# Mutating a helical minibinder against a PaaI family thioesterase

The target is a PaaI family thioesterase from a Clostridiaceae bacterium, or possibly one domain of it: MKEDMTKLTQNDRVAELLGIRLAAVDIGYSLAELTIRQDHLNGVGTLHGGIIFSLADYAFAVAVNSGGVPTLAVNANISYFKPPRGPVVRAEAKVISSGRKVCCCEVEIRDDDGTPVAKFSGTGYRKTVPSKGE

The starting design is a 78-residue minibinder: SEKKAFIIAELEKLVEAIKESDEDEEDLEIMMVVYVSQVFQQYGVENSSKLFQILSDKLNDGVDLEDIVDDIIALFEN

This is the structural model for those sequences.
Amino acid sequence: MKEDMTKLTQNDRVAELLGIRLAAVDIGYSLAELTIRQDHLNGVGTLHGGIIFSLADYAFAVAVNSGGVPTLAVNANISYFKPPRGPVVRAEAKVISSGRKVCCCEVEIRDDDGTPVAKFSGTGYRKTVPSKGE
Amino acid sequence: SEKKAFIIAELEKLVEAIKESDEDEEDLEIMMVVYVSQVFQQYGVENSSKLFQILSDKLNDGVDLEDIVDDIIALFEN
């Protein structure tokens, strides 16, 4: 089950482009990392909020797909608390509700020293075909 | 309370939108999940993981979408 997820993480071209790394994975759980680079910075020199979102989304996707059922992100919300100092930013995703059709996952994003940076909440939809009867 | 009443009102709007829509069933299902998720997140619904499990079970059982939302509304009325 963990090994089936390796193919999905290896095919994520956005994660490769940004330098996002998978540090740990288990059923309903992931830990992803990013080492801040100059080309990740916004116009005022802090880690771009879009990069933070991409890191969180990656961790979310790994966690919700860890059970082997393809799951699409259909809703996400992020709140940004504080720009990270780096050098490494981490996103820890935990599935808090897992059903056959719908799941929910929370992602905590933290600076290298553990300081909270952002919180991501997402809803996943699983493309399993329900029985309609007839 | 006013929070519960506002949640119910938002979900009732969703029921009417489902009834009036000519979208295909899968797109409607996704839109419903999105809207319910947004309402729960916006109003800080307690025990939302339990409610999402109920939503998932009913979708898996093929319950009509408007009936699913009505069932969720009923949980808030009690």

The site lies across the target's β-strands and adjoining loops. The strands mix nonpolar and aromatic residues (Leu72, Val74, Ile96, Val102, Cys104, Tyr125) with small polar ones (Asn75, Asn77, Ser97, Ser98, Thr123). The loops contribute Gly99, Thr128 and the positively charged Arg100, Lys101 and Lys127.

All structures and binding outcomes here are computed predictions, with no experimental measurements behind them. Each round mutates the best design so far. At first this is the starting design, which cannot be placed reliably on the target.

## Round 1: L55F and S56M

The prediction for L55F with S56M is that binding is about flat. Both positions lie in binder helix 3. In the variant, Met56 rests against target Val102, a reasonable nonpolar pairing, while Phe55 finds no consistent partner. The starting design offers no dependable contacts for comparison, and it remains the best design so far.

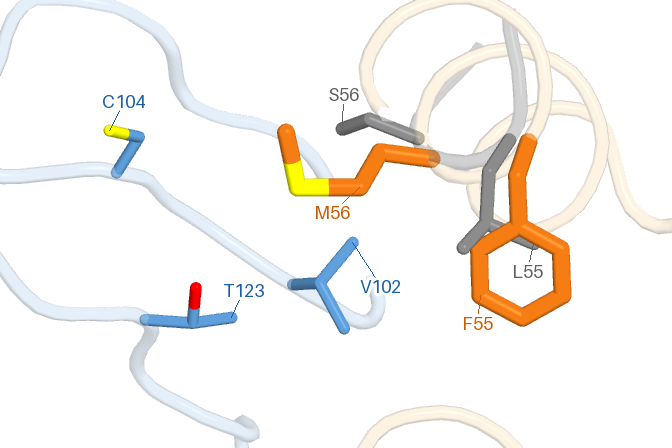
L55F and S56M near target Val102, Cys104 and Thr123, with the old binder laid onto the new pose, old side chains in gray, new ones in orange and target residues in blue. Only one of the repeated predictions is pictured each time, with dashes for its possible hydrogen bonds; some don't hold up in repeat predictions, and the text doesn't count them.

## Round 2: S56Q

The S56Q form of the binder is predicted to grip the target less tightly. Glutamine keeps this helix 3 position polar but reaches much farther than serine. Neither version settles into a clear binding mode, so contacts cannot explain the decline. Ser56 stays.

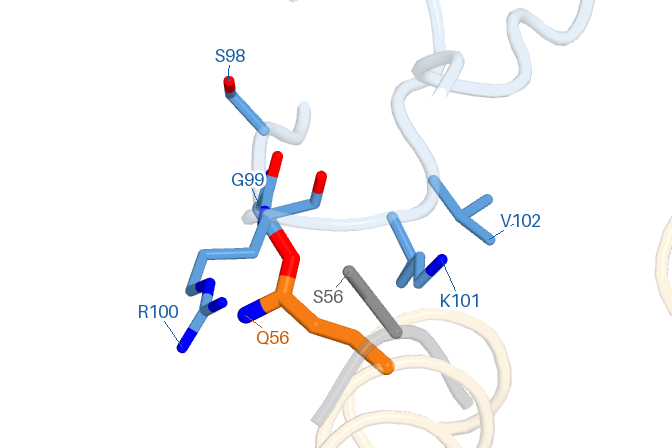
S56Q beside the target stretch from Ser98 to Val102.

## Round 3: E29Q

E29Q is likely a wash. The mutation removes a negative charge from binder helix 2 while preserving the side chain's size and its capacity for hydrogen bonding. The binder's placement is uncertain before and after, so the result says little about the value of that charge at an interface. Glu29 is retained.

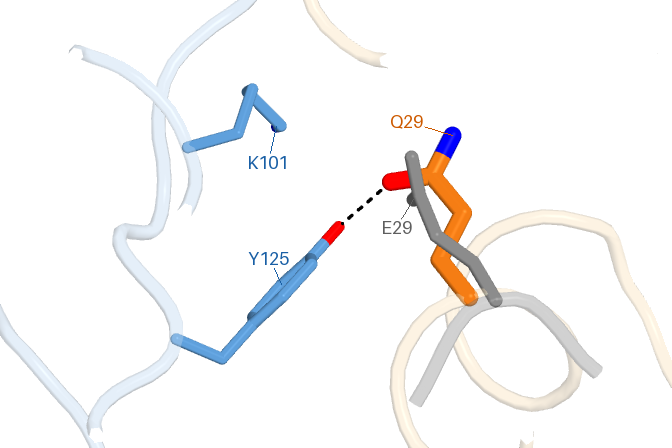
E29Q with target Lys101 and Tyr125.

## Round 4: E29F

For E29F, the computed call is that binding is down. The same helix 2 position now carries an aromatic ring that lacks both the charge and the polar tip of glutamate. Since glutamine is tolerated, polarity or shape may matter here, though there is no trustworthy pose to confirm it. The mutation is dropped.

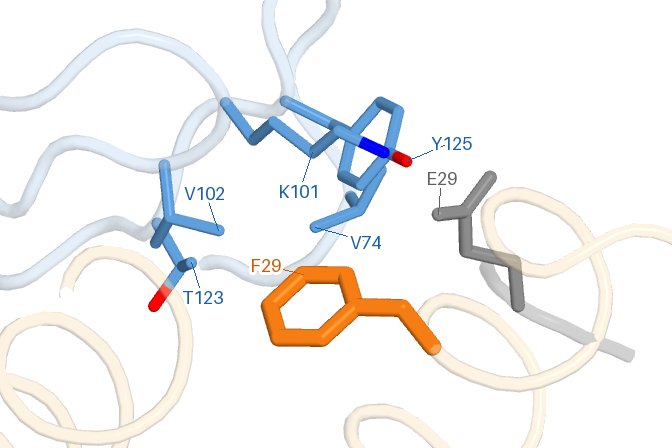
E29F among target Val74, Lys101, Val102, Thr123 and Tyr125.

## Round 5: S56G

The S56G form is expected to hold the target less tightly. Glycine removes the serine hydroxyl and makes binder helix 3 more flexible. Either change could be costly, but the complex remains too poorly defined to tell. The starting design stands.

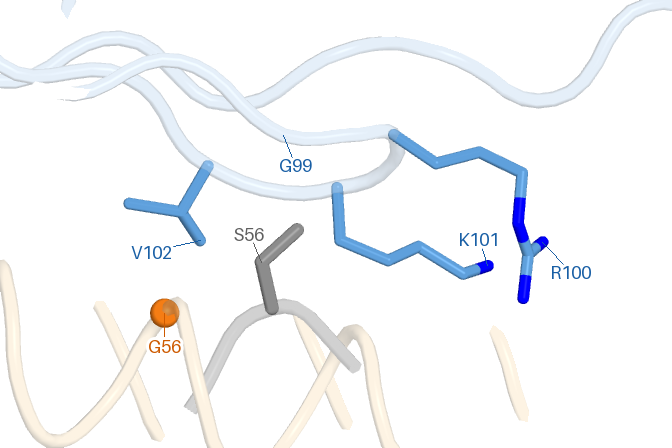
S56G next to target Gly99, Arg100, Lys101 and Val102.

## Round 6: F52V

F52V is likely a setback. A large aromatic side chain in binder helix 3 becomes a small, β-branched one, which offers less nonpolar surface and is generally less suited to a helix. These are only possible causes, because neither design docks convincingly. The mutation is not kept.

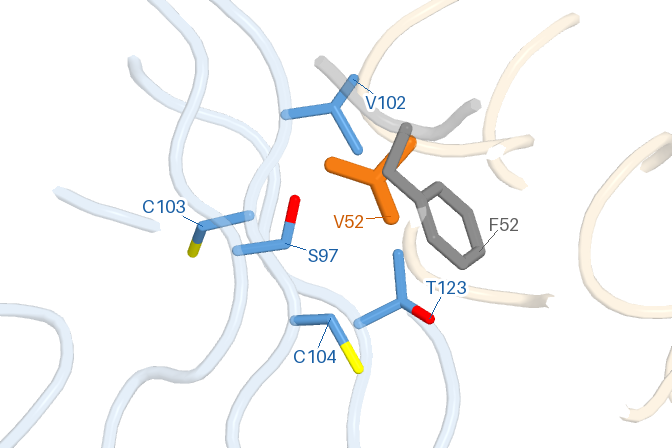
F52V with target Ser97, Val102, Cys103, Cys104 and Thr123.

## Round 7: V34G

The prediction for V34G is that binding is up. The binder now takes a well-defined position, with Gly34 in helix 2 just grazing target Val74 and Asn75.

Glycine adds almost no contact surface and usually destabilizes a helix, so the benefit probably comes from what is removed. Valine may obstruct the approach of helix 2 to the target strand, and its absence may let neighboring side chains reach their partners. The V34G variant becomes the best design so far.

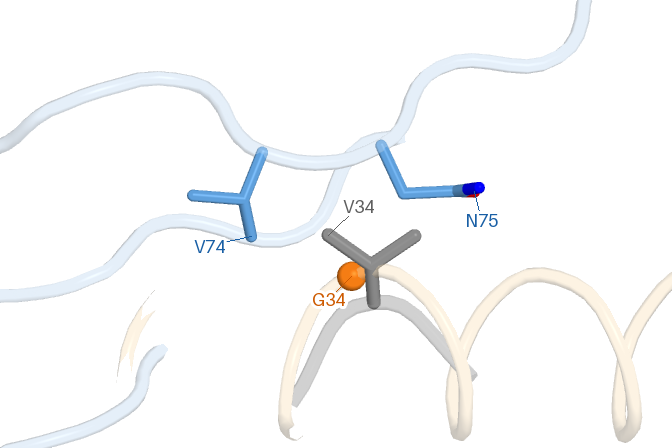
V34G opposite target Val74 and Asn75.

## Round 8: Q38Y

The Q38Y form is modelled as gripping the target less tightly. Gln38, a turn along helix 2 from Gly34, only brushes target Asn75, and tyrosine does no more. Elsewhere, binder Gln41 gains a hydrogen bond to Asn75, while binder Val33 loses its packing against target Val74. The ring may shift the helix, sacrificing a nonpolar contact that the new bond does not repay. Gln38 stays.

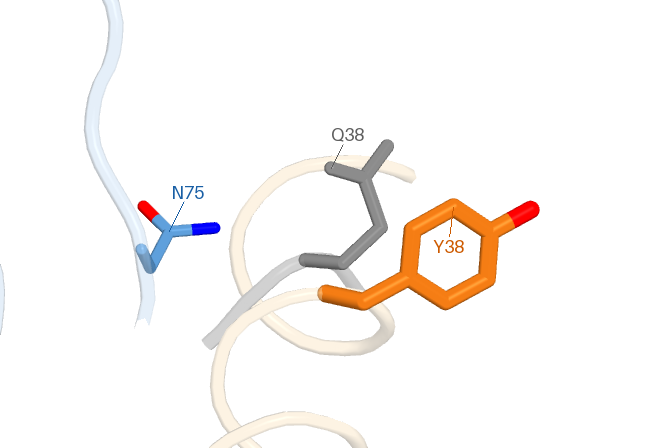
Q38Y beside target Asn75.

## Round 9: Q41N

Q41N is likely to make little difference. In binder helix 2, Gln41 lies against target Asn77, whereas the shorter Asn41 forms a hydrogen bond with target Asn75. Binder Asn60 also gains hydrogen bonding to the backbone of target Ser131. The added bonds bring no net benefit, perhaps because polar groups must give up water to form them. The V34G design is carried forward unchanged.

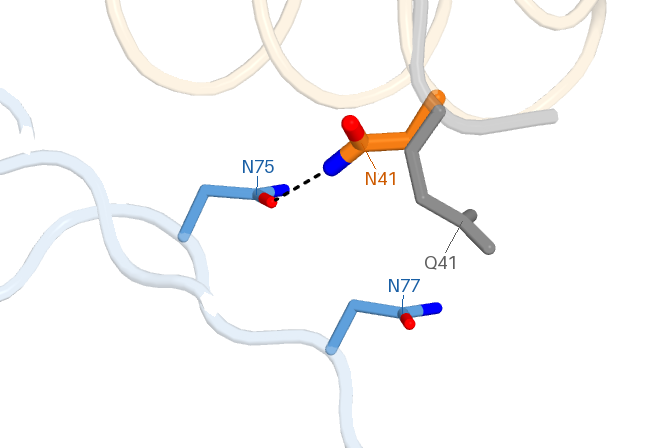
Q41N with target Asn75 and Asn77.

## Round 10: Q38G

For Q38G, predicted binding is sharply down. Gln38 makes only glancing contact with target Asn75, yet with glycine the binder loses its defined placement. So light a contact hardly explains so large a decline. Another glycine one turn from Gly34 may leave helix 2 too flexible. The mutation is discarded.

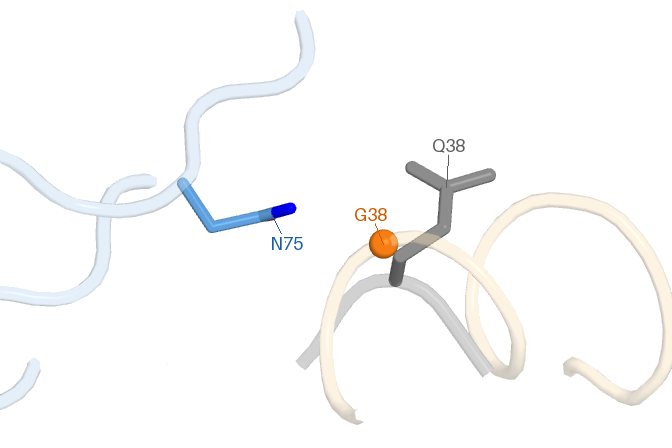
Q38G near target Asn75.

## Round 11: E29L

The E29L form is predicted to grip the target far less tightly. In the best design so far, Glu29 of helix 2 forms a salt bridge with target Lys101 and both hydrogen-bonds to and leans against target Tyr125. Leucine can supply neither polar interaction, and the variant has no reliable pose. Together with rounds 3 and 4, this suggests that the position needs a polar tip. Glu29 is kept.

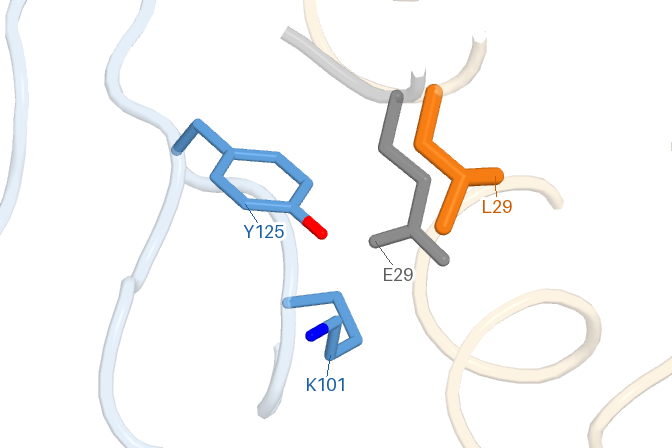
E29L with target Lys101 and Tyr125.

## Round 12: S56T

S56T is likely a major setback. Ser56 in binder helix 3 hydrogen-bonds to the backbone of target Arg100, Lys101 and Val102, and sits snugly against Val102. Threonine keeps the hydroxyl, but the binding mode becomes uncertain. Its extra methyl group may crowd the target backbone or turn the hydroxyl away from it. Serine is retained.

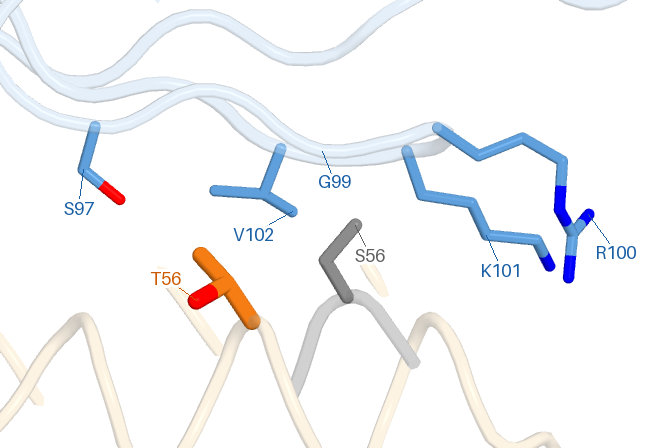
S56T beside target Ser97 and the stretch from Gly99 to Val102.

## Round 13: I30L and S56Y

The computed call for I30L with S56Y is that binding is far down. Beforehand, Ile30 in binder helix 2 rests on target Tyr125, and Ser56 in helix 3 bonds to the target backbone from Arg100 to Val102. Afterward, the binder cannot be positioned with confidence. The bulky tyrosine is a plausible cause, given the other results at position 56, but its effect cannot be separated from that of Leu30. Neither mutation is kept.

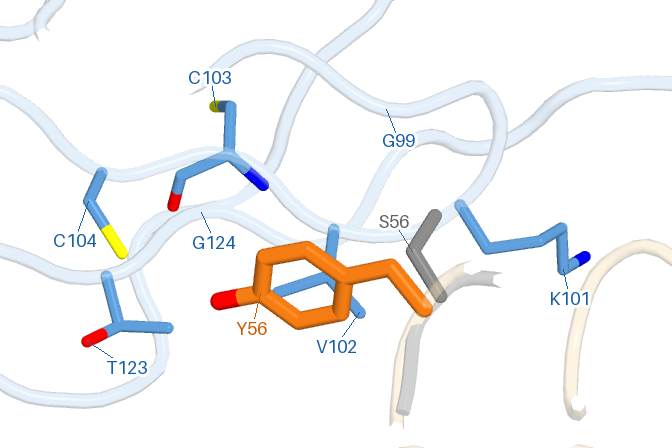
S56Y, with the variant laid onto the earlier design's pose, near target Gly99, Lys101, Val102, Cys104 and Thr123.

## Round 14: S49V

The S49V form is expected to grip the target more tightly. Ser49 in binder helix 3 only skims target Ile96 and Ser97, whereas Val49 packs against Ile96. Replacing a lightly engaged polar side chain with a compact nonpolar one probably shields more of this hydrophobic patch from water. S49V joins V34G in the best design so far.

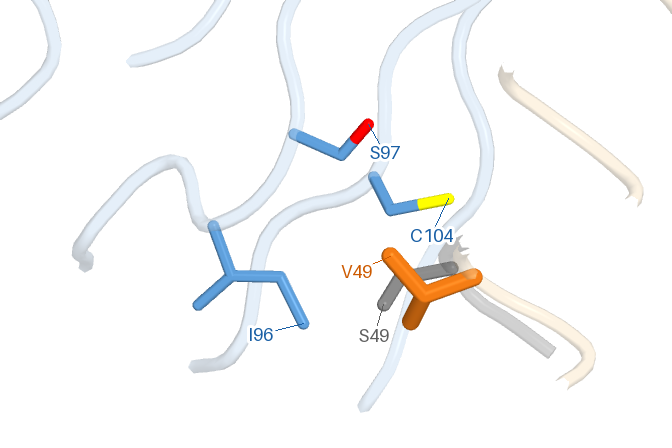
S49V with target Ile96, Ser97 and Cys104.

## Round 15: S56N

S56N is likely a large step backward. Like serine, binder Asn56 hydrogen-bonds to the backbone of target Arg100, Lys101 and Val102 and touches Val102, and it adds contact with target Gly99. However, binder Val33 parts from target Val74, and binder Asn60 from target Arg100. The larger side chain seems to preserve its local bonds at the expense of the binder's overall seating. Ser56 stays.

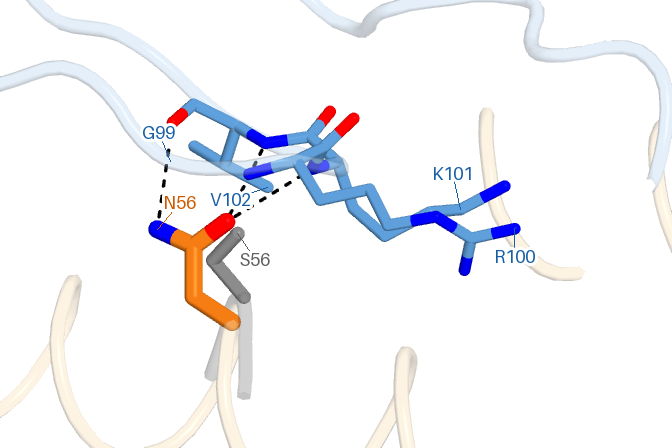
S56N next to target Gly99, Arg100, Lys101 and Val102.

## Round 16: S37A

For S37A, predicted binding is up. Serine and alanine at this helix 2 position both fit against target Asn75 and Thr123, so the contacts alone do not explain the gain. Alanine favors helices, which may help one turn from Gly34, and it avoids burying a hydroxyl that has no evident bonding partner on the target. S37A is carried forward with V34G and S49V.

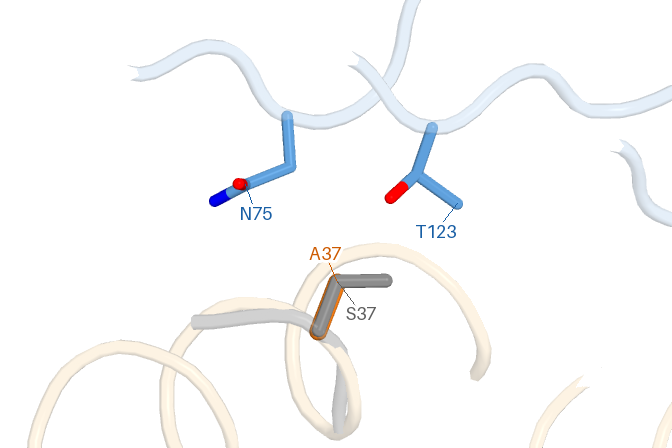
S37A opposite target Asn75 and Thr123.

## Round 17: F52L and L55I

The form carrying F52L and L55I is predicted to hold the target more tightly. In binder helix 3, Phe52 contacts target Val102, Cys104 and Thr123, while Leu52 keeps only Cys104. Leu55 touches target Val102, while Ile55 has no lasting partner. Elsewhere, binder Val49 gains packing against target Cys104, and binder Glu26 gains a hydrogen bond to the backbone of target Thr128.

Reduced bulk may let the helices settle more favorably, with leucine keeping a reach that the valine of round 6 lacks. Neither mutation is tested alone, so the credit belongs to the pair. Both enter the best design so far.

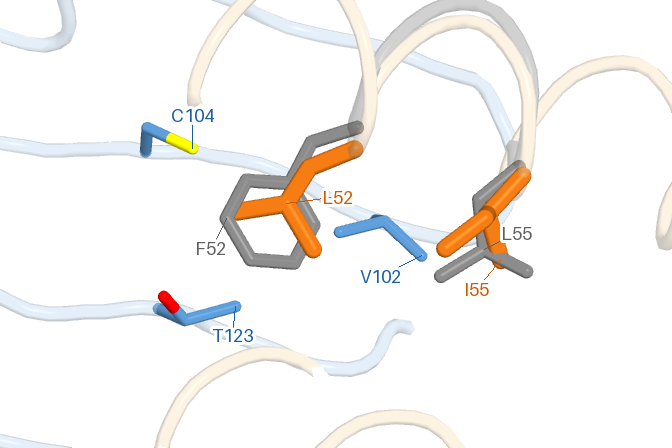
F52L and L55I with target Val102, Cys104 and Thr123.

## Round 18: L59F

L59F is likely a severe setback. Leu59 in binder helix 3 lies against target Lys101, whose long hydrocarbon stem can partner a nonpolar side chain. Phe59 makes no stable contact with the target. Binder Leu52 also loses target Cys104, and binder Ser56 loses its bond to the backbone of target Arg100, suggesting that the ring disturbs the seating of the whole helix. Leu59 is retained.

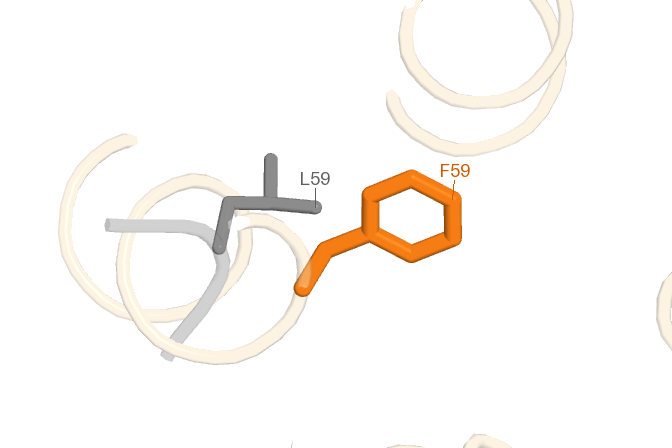
L59F, with the old binder laid onto the new pose and no target residue close enough to be drawn.

## Round 19: A37Y

The prediction for A37Y is that binding is steeply down. Ala37 in binder helix 2 nestles against target Asn75 and Thr123, and with tyrosine there is no longer a dependable pose. A space that accepts serine and favors alanine probably has no room for an aromatic ring. Ala37 stays.

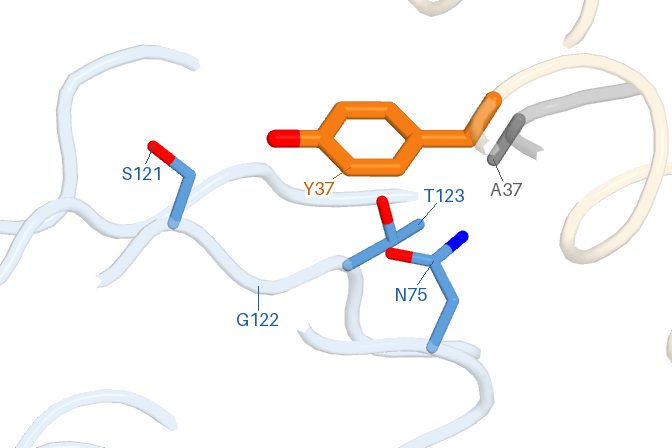
A37Y near target Asn75, Ser121, Gly122 and Thr123.

## The final design

The best design overall carries V34G, S37A, S49V, F52L and L55I: SEKKAFIIAELEKLVEAIKESDEDEEDLEIMMVGYVAQVFQQYGVENSVKLLQIISDKLNDGVDLEDIVDDIIALFEN

It is predicted to bind far better than the starting design, through a confidently modelled interface formed by helices 2 and 3.

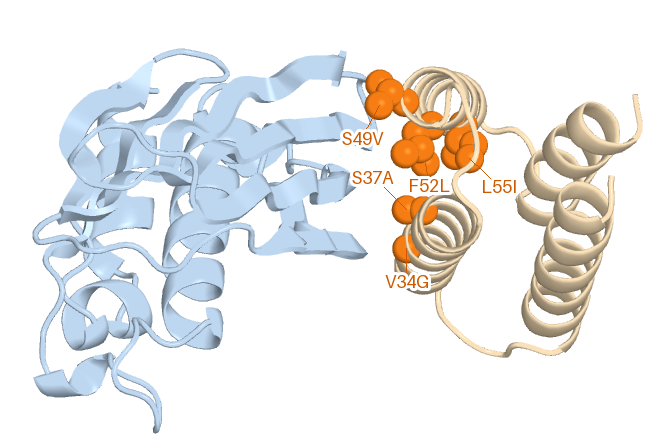
The whole final complex, with the target in pale blue, the binder in pale orange and the side chains that differ from the start as orange spheres.

## What the target wants from a binder

Along binder helix 2, the predictions favor very small residues facing the target strands: glycine at position 34, and alanine at 37 against target Asn75 and Thr123. They also favor glutamate at 29, paired with target Lys101 and Tyr125, and glutamine at 38, which in the final design hydrogen-bonds to target Asn75. Binder Glu26 and Ile30 flank target Tyr125, and binder Val33 covers target Val74 and Val102, though these are not varied on their own. Position 41 accepts glutamine or asparagine.

Along binder helix 3, the predictions favor moderately sized aliphatic side chains: Val49 and Leu52 (introduced with Ile55) against target Cys104, and Leu59 against target Lys101. Serine is preferred at 56, where it bonds to the target backbone from Arg100 to Val102, and every replacement tried alone lowers predicted binding. Nearby, binder Gln53 hydrogen-bonds to target Ser97 and Gly99, and binder Asn60 rests on target Arg100.

The predictions disfavor aromatic rings at binder positions 29, 37, 38 and 59, leucine at 29 and glycine at 38. Extra hydrogen bonds do not by themselves improve predicted binding. The target appears to want closely seated helices, with compact nonpolar packing around the polar anchors Glu29 and Ser56.